# Designing a minibinder for a bacterial DUF3794 domain-containing protein

Target, a DUF3794 domain-containing protein: MKCEPKTPKEILGAEKVIFAFGSWPCFHDAEVISFSAERELPVRKGATTARLAVHVREYETVGEGTVDYDIKETKSVLIRFLFTGACDFEISDFNLQNVIDSIEISQVDADEPANLKVDIEPIWGFGGSLRCEVIEIESVEVLPIECV

Starting binder: SKLRRQRRQAEWLVRILLRELRRAVANKDYDQEPMLAYMRWLRRQARELLEDLRDALEDPEVSGDEKGDVRQNIVMVQVFLAALAPLIEAVEAQ

The predicted pose of the binder on its target:
């Protein structure tokens, strides 16, 4: 059993995600929909921002222990992260399928303002890491789920 | 670890993805050419994973207990590939 996810005090707007799920999700089996990075102009005054859109679904088992065993989707949520003051990108493998095992946020002991580290552990495709000054939930969009 | 990641890959294919593909094909909820491109890509990925898992069975650095887990993962990938084939055929026939 994995460790219980810690409520991320480092993320501004985390309550938007908590409202959608009841608690902070573990992001296991989440799908990466998009990743982007931009450098503002003029370069001497601008900062680099990055965005990550992650589709998080929840399931429950139905008919456990029977021949009619199935998994039913109960939540479908698109979460958009905004990383401000971003640097030290190590990002790879964006592909036709991007499934992650986890998103881990930690504080690093650094001499620079970008003292948050984001680690994205892949299962399939997209993964990597970056550092940033601020992590914010830009939006949370609850999506329709299929009635079965 | 590499074996842990491969277990997660195999589990996701069978427990999540196969179910989604079956539903999409059954409901004809797809565009033919993108779906074929995606499913054929998935087939290649699953075949590559299967080859890697078979290599792990012959790796002396992998313990006997670990090889038991590898064999279970091989079965999952084989189940996925066997189930994917008729889905591809159904989409091709559209």
């Amino acid at each position: 059993m994995k460790c219980e996810p810690k409520t991320p005090k480092e993320i501004l707007g985390a309550e938007k995600v908590i409202f959608a799920f009841g608690s902070w999700p573990c992001f296991h089996d989440a799908e990466v929909i998009s990743f982007s990075a931009e450098r503002e102009l003029p370069v001497r005054k601008g900062a680099t921002t990055a965005r990550l859109a992650v589709h998080v679904r929840e399931y429950e088992t139905v008919g456990e222990g029977t021949v009619d065993y199935d998994i039913k989707e109960t939540k479908s949520v698109l979460i958009r992260f905004l990383f401000t003051g971003a640097c030290d990108f190590e990002i790879s493998d964006f592909n036709l399928q991007n499934v992650i095992d986890s998103i881990e946020i930690s504080q690093v002991d650094a001499d620079e303002p970008a003292n948050l580290k984001v680690d994205i552990e892949p299962i399939w495709g997209f993964g990597g890491s970056l550092r940033c000054e601020v992590i914010e939930i830009e939006s949370v969009e609850v999506l329709p789920i299929e009635c079965v | 670890s590499k074996l842990r990641r491969q277990r997660r890959q195999a589990e996701w294919l069978v427990r999540i993805l196969l179910r989604e593909l079956r539903r999409a094909v059954a409901n004809k909820d797809y565009d033919q050419e993108p779906m074929l491109a995606y499913m054929r890509w998935l087939r290649r990925q699953a075949r590559e994973l299967l080859e890697d898992l078979r290599d792990a069975l012959e790796d002396p650095e992998v313990s006997g207990d670990e090889k038991g887990d590898v064999r279970q993962n091989i079965v999952m990938v084989q189940v996925f590939l066997a189930a994917l084939a008729p889905l591809i055929e159904a989409v091709e026939a559209q």

All structures and binding changes here were computed by a model that predicts each variant's complex, and none was measured.

## The start of helix 1 and its neighbours

Bottom line on Gln9Tyr: poorer predicted binding. The binder's Gln9, in helix 1, had hydrogen-bonded to the backbone of the target's Ile123 and packed against Ile123 and Trp124. The tyrosine variant could not be placed reliably, perhaps because a rigid ring does not fit where the slimmer amide did.

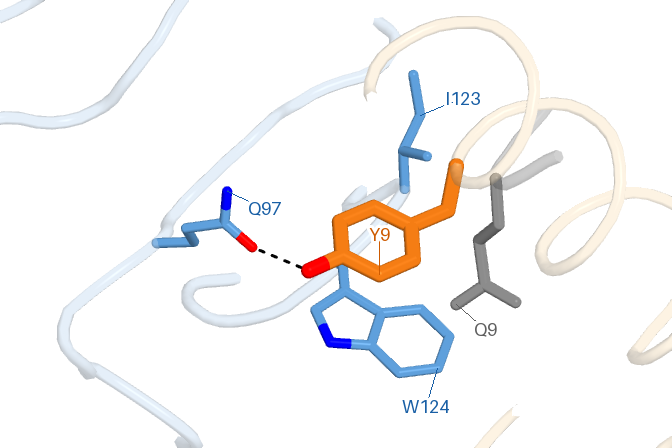
Gln9Tyr near the target's Gln97, Ile123 and Trp124, with the old side chain gray, the new one orange and target residues blue. Here and below, any dashes link polar atoms that lie close in one sampled model; the text goes by what most predictions agree on, which may be fewer bonds.

The short version for Arg4Met: likely no change in predicted binding. The binder's Arg4 had formed a salt bridge with the target's Asp101, whereas methionine found no lasting partner. The bridge therefore seemed dispensable, and the starting design stayed in place.

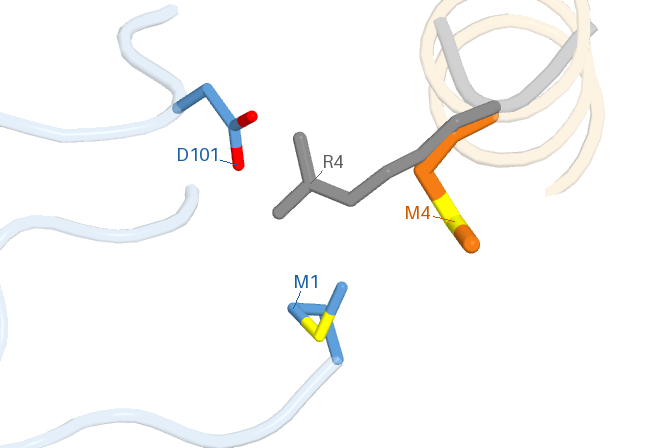
Arg4Met with the target's Met1 and Asp101.

Against the running best, Arg4His likely tied on modelled binding. The shorter histidine only grazed the target's Asp101, while the binder's Arg8 gained a salt bridge to the target's Asp29. Position 4 again looked tolerant, and the mutation was not kept.

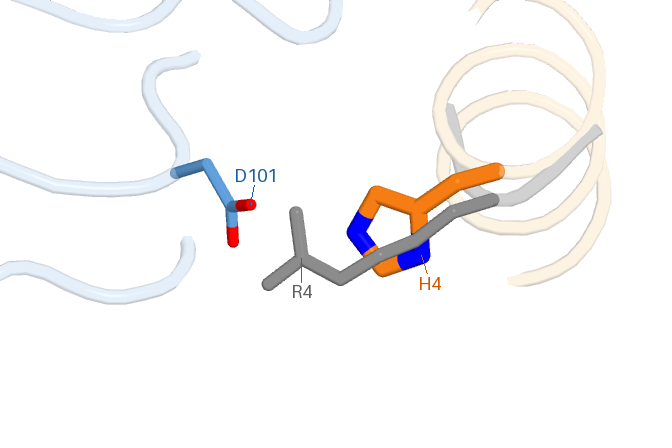
Arg4His with the target's Asp101.

One would expect the Gln9Glu and Trp41Phe variant, compared with the running best, to bind far more weakly. The binder's Trp41, in helix 2, had lain against the target's Asn95, Leu96 and Gln97, but no trustworthy arrangement emerged after the two changes. Glutamate cannot donate a hydrogen bond as glutamine does, and phenylalanine offers less surface than tryptophan, so either could have contributed.

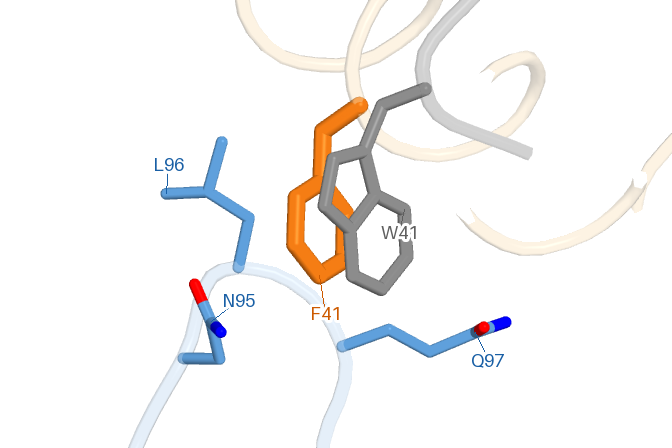
Trp41Phe with the target's Asn95, Leu96 and Gln97.

## Helix 1 beside the target's Tyr69 to Ile71

With Arg19His, recognition of the target was predicted to improve. The binder's Arg19 had formed a salt bridge with the target's Asp70, and had packed on Ile71 and hydrogen-bonded to its backbone. Histidine instead rested against the target's Tyr69, and the binder's Arg15 gained contacts with that tyrosine and a salt bridge to Glu64. The compact ring may have let this stretch settle differently. This variant became the running best.

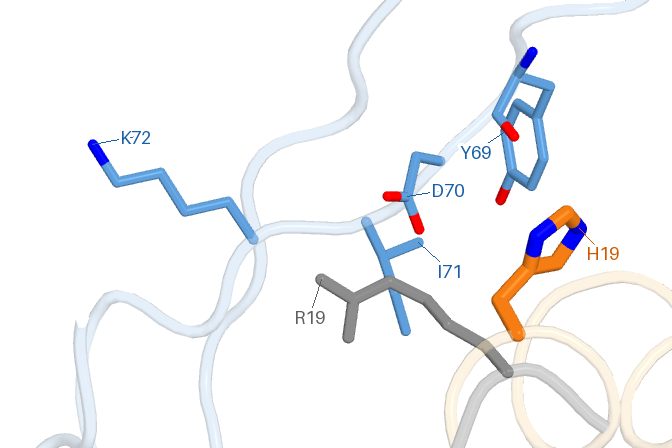
Arg19His with the target's Tyr69, Asp70, Ile71 and Lys72.

Bottom line on Arg23His: weaker computed binding. In the new running best, the binder's Arg23 had taken over the bonds to the target's Asp70 and Ile71 backbone. Histidine, probably too short and too weakly charged for that role, merely brushed the target's Val148. The binder's Arg15 also traded its bridge to the target's Glu64 for one to Asp29.

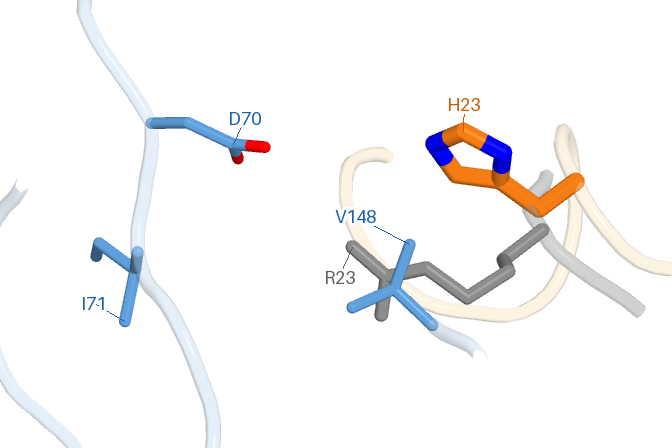
Arg23His with the target's Asp70, Ile71 and Val148.

The short version for Glu20Leu with Ala37Lys: likely worse binding in the prediction. The binder's Glu20 had paired with the target's Arg57 and hydrogen-bonded to Tyr59, although it sat near the like-charged Glu31. Leucine made no stable contact, and the new lysine in helix 2 hardly reached the target's Leu96. The binder shifted and its Arg15 left the target's Glu64, but neither mutation could be singled out.

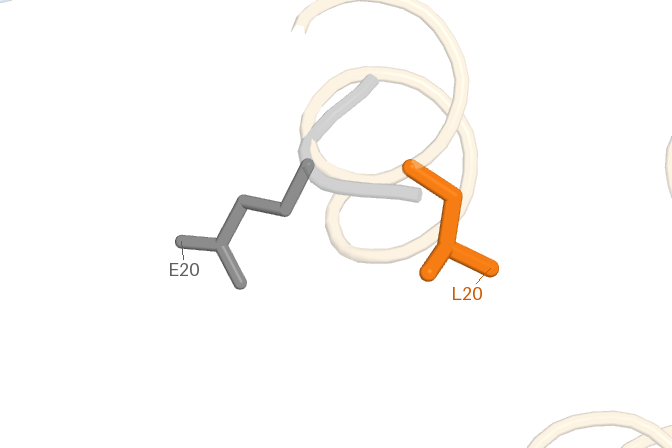
Glu20Leu, with the old binder laid onto the new pose and no target residue near enough to draw.

Against the running best, Arg23Trp lost heavily on predicted binding. Tryptophan lay against the target's Val148 rather than bonding to Asp70 and Ile71, and the binder's Arg15 again switched from the target's Glu64 to Asp29. The added hydrophobic contact apparently did not repay these losses.

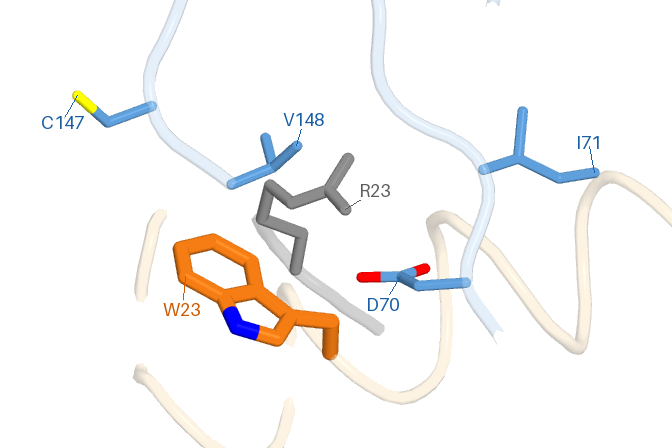
Arg23Trp with the target's Asp70, Ile71, Cys147 and Val148.

## Helix 2 over the target's Trp124

One would expect the Gln45Glu and Leu49Phe variant to bind more tightly than the running best. Both original binder residues had packed against the target's Trp124. Glutamate largely withdrew from it, while phenylalanine kept the contact. An aromatic ring is a plausible partner for tryptophan, though the two effects were not separated. Both mutations were carried forward.

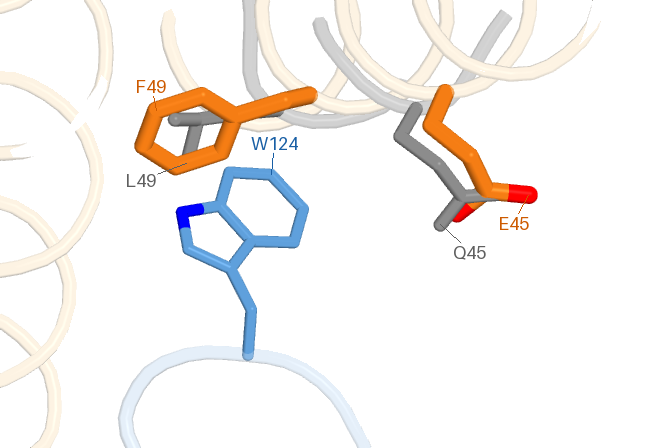
Leu49Phe and Gln45Glu with the target's Trp124.

## The middle and far end of helix 1

With Arg23Tyr, recognition of the target was predicted to continue unaltered. In this running best, the binder's Arg23 only skimmed the target's Asp70 and Ile71. Tyrosine packed on the target's Cys147 and Val148 and hydrogen-bonded to the Cys147 backbone. Unlike histidine and tryptophan, it left the binder's Arg15 contacts intact, which may explain the tie. Arginine was retained.

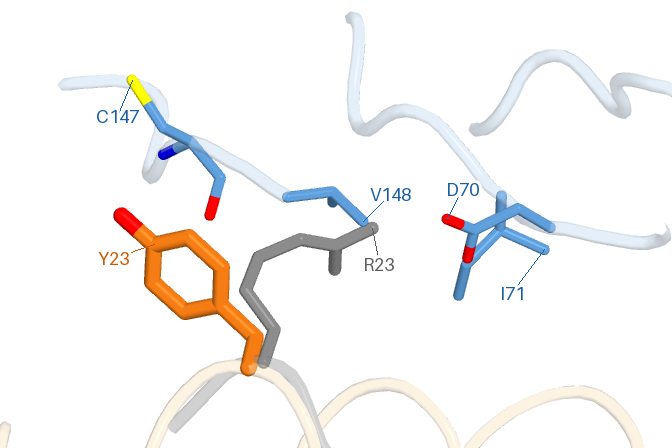
Arg23Tyr with the target's Asp70, Ile71, Cys147 and Val148.

Bottom line on Glu20Leu with Asn27Met: much poorer predicted binding. The binder's position 20 lost its bonds to the target's Arg57 and Tyr59, and position 27 lost its faint contact with Glu146 and Val148. Neither new side chain found a lasting partner. The binder shifted again, and its Arg15 gave up its bonds to the target's Glu64 and Tyr69. Leucine was common to both shifted variants, but had not been tested alone.

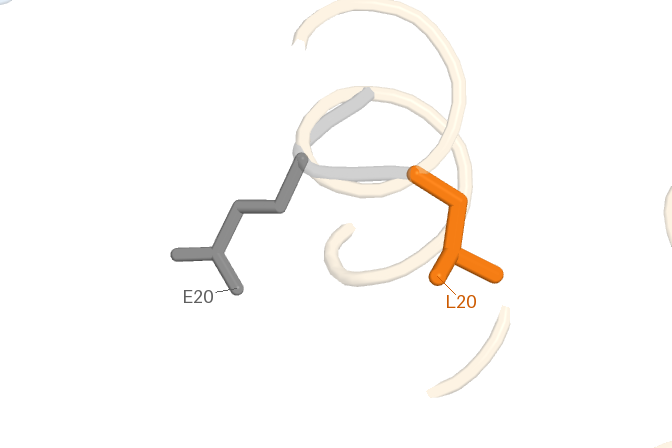
Glu20Leu in the old binder laid onto the new pose, with no target residue close enough to show.

The short version for Arg15Val: likely worse modelled binding. The binder's Arg15 had bridged to the target's Glu64 while packing against and hydrogen-bonding to Tyr69. Valine scarcely reached the target's Ile71, and the binder's Ile16 lost its packing there. This single mutation suggested that position 15 benefits from arginine's reach and charge.

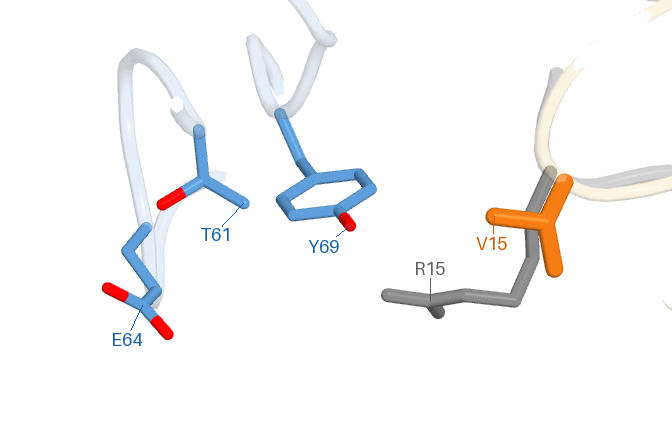
Arg15Val with the target's Thr61, Glu64 and Tyr69.

Against the running best, Glu20Asp likely won on computed binding. The shorter binder side chain kept the salt bridge to the target's Arg57, lost the hydrogen bond to Tyr59 and no longer sat close to Glu31. Relief of that charge repulsion probably outweighed the lost bond. This variant became the running best.

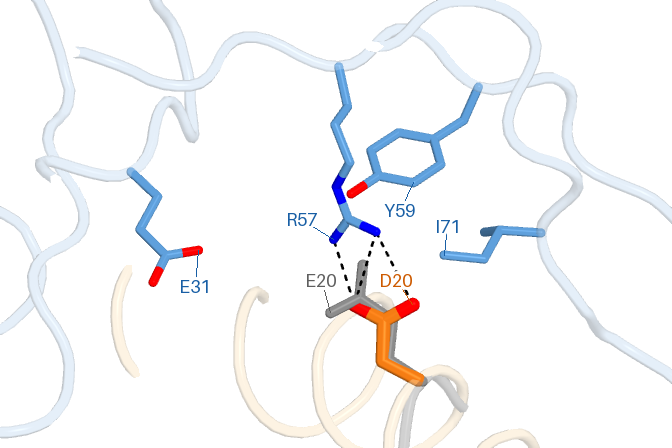
Glu20Asp with the target's Glu31, Arg57, Tyr59 and Ile71.

## Contacts along both helices

One would expect the Phe49Val variant to bind more weakly than the running best. The binder's Val49 still touched the target's Trp124, and its Glu45 now packed there too. Valine probably covered less of the tryptophan, which supported a role for the larger ring.

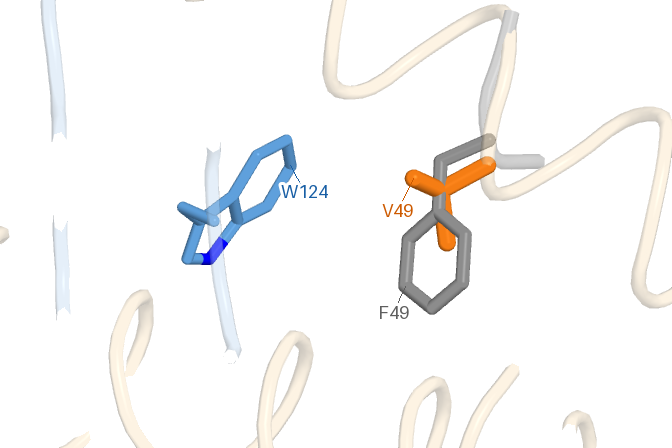
Phe49Val with the target's Trp124.

With Arg5Phe and Arg23Tyr together, recognition of the target was predicted to deteriorate. The binder's Arg5 had packed on the target's Pro122 and hydrogen-bonded to the Ile123 backbone, whereas phenylalanine only packed on Ile123. Tyr23 lay against the target's Glu146 and Val148, abandoning the bonds to Asp70 and Ile71 that arginine had regained. Tyrosine's earlier tie had come when those bonds were absent, so either mutation could have been responsible.

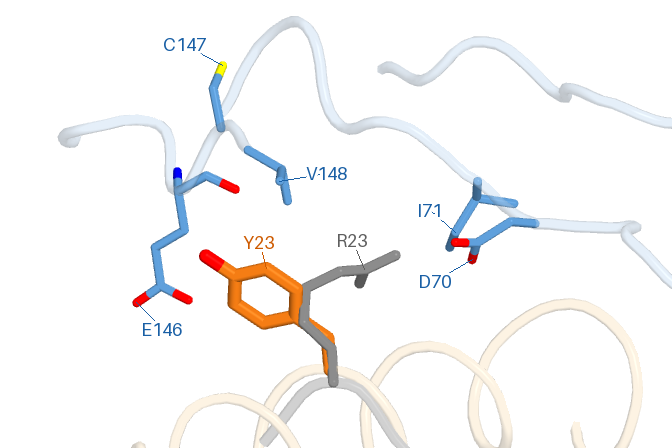
Arg23Tyr with the target's Asp70, Ile71, Glu146, Cys147 and Val148.

Bottom line on Trp41Tyr: predicted binding unaffected. The binder's new tyrosine still packed on the target's Asn95 and Leu96, but lost tryptophan's hydrogen bond to Asn95 and its contact with Gln97. The binder's Leu42 picked up the latter contact, possibly compensating. Tryptophan stayed.

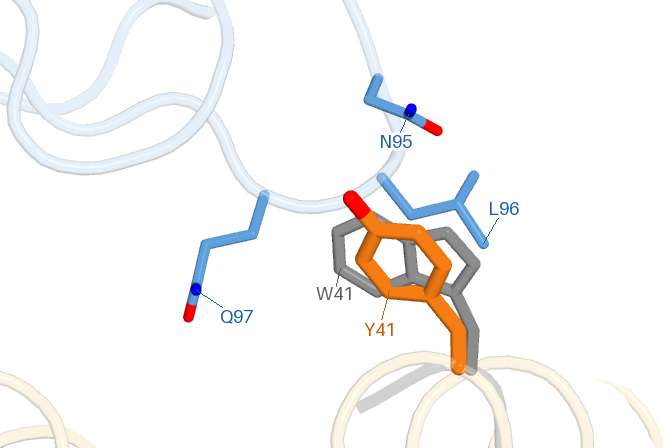
Trp41Tyr with the target's Asn95, Leu96 and Gln97.

The short version for Arg8His with Asp20Leu: likely better predicted binding. At binder position 8, histidine gave up salt bridges to the target's Asp29 and Asp101 and a hydrogen bond to His28, but kept packing on His28 and Ile123 and added Met1. Leu20 exchanged the bridge to the target's Arg57 for packing on Ile71, which the binder's His19 now also touched. Closer packing may have outweighed the lost charge pairs, though neither mutation could be credited alone. Why leucine found a partner here but not earlier was unclear. Both mutations were kept.

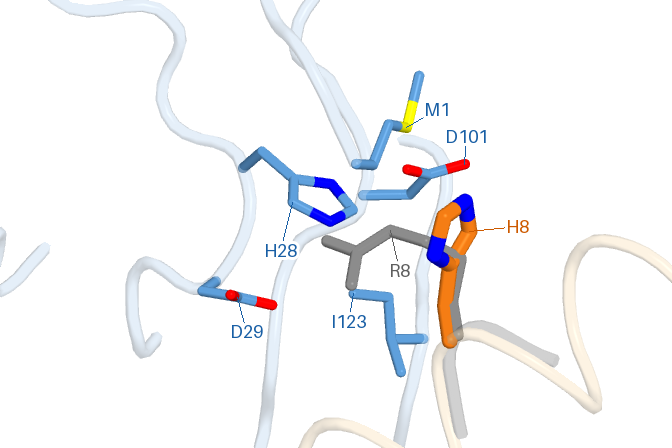
Arg8His with the target's Met1, His28, Asp29, Asp101 and Ile123.

## The whole interface

That last variant was the best overall, with a confidently modelled interface and far better predicted binding than the start. It carried Arg8His, Arg19His, Glu20Leu (by way of aspartate), Gln45Glu and Leu49Phe.

Final binder: SKLRRQRHQAEWLVRILLHLLRRAVANKDYDQEPMLAYMRWLRREAREFLEDLRDALEDPEVSGDEKGDVRQNIVMVQVFLAALAPLIEAVEAQ

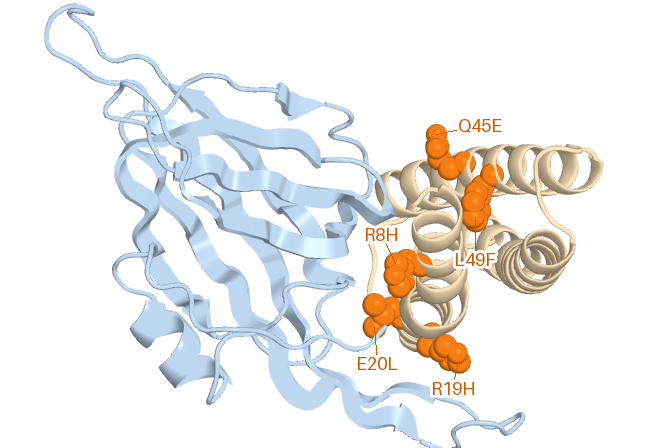
The final complex, with the target pale blue, the binder pale orange and side chains that differ from the start as orange spheres.

Around the target's Pro122 to Trp124, the predictions favored hydrogen-bond donors at binder positions 5 and 9 and a large ring at 49. The binder's Trp12, Leu13 and Tyr38 also carried the interface but were never varied. Position 41 accepted tryptophan or tyrosine against the target's Asn95 and Leu96, and position 4 was tolerant.

Along the target's Glu64 to Ile71, the predictions favored binder arginines at 15 and 23, with a compact histidine at 19. At 20 they favored avoiding a charge clash with the target's Glu31, using aspartate or, alongside His8, leucine. They disfavored tyrosine at 9, valine at 15 or 49, histidine or tryptophan at 23, and changes that pulled the binder's Arg15 away from the target's Glu64 and Tyr69.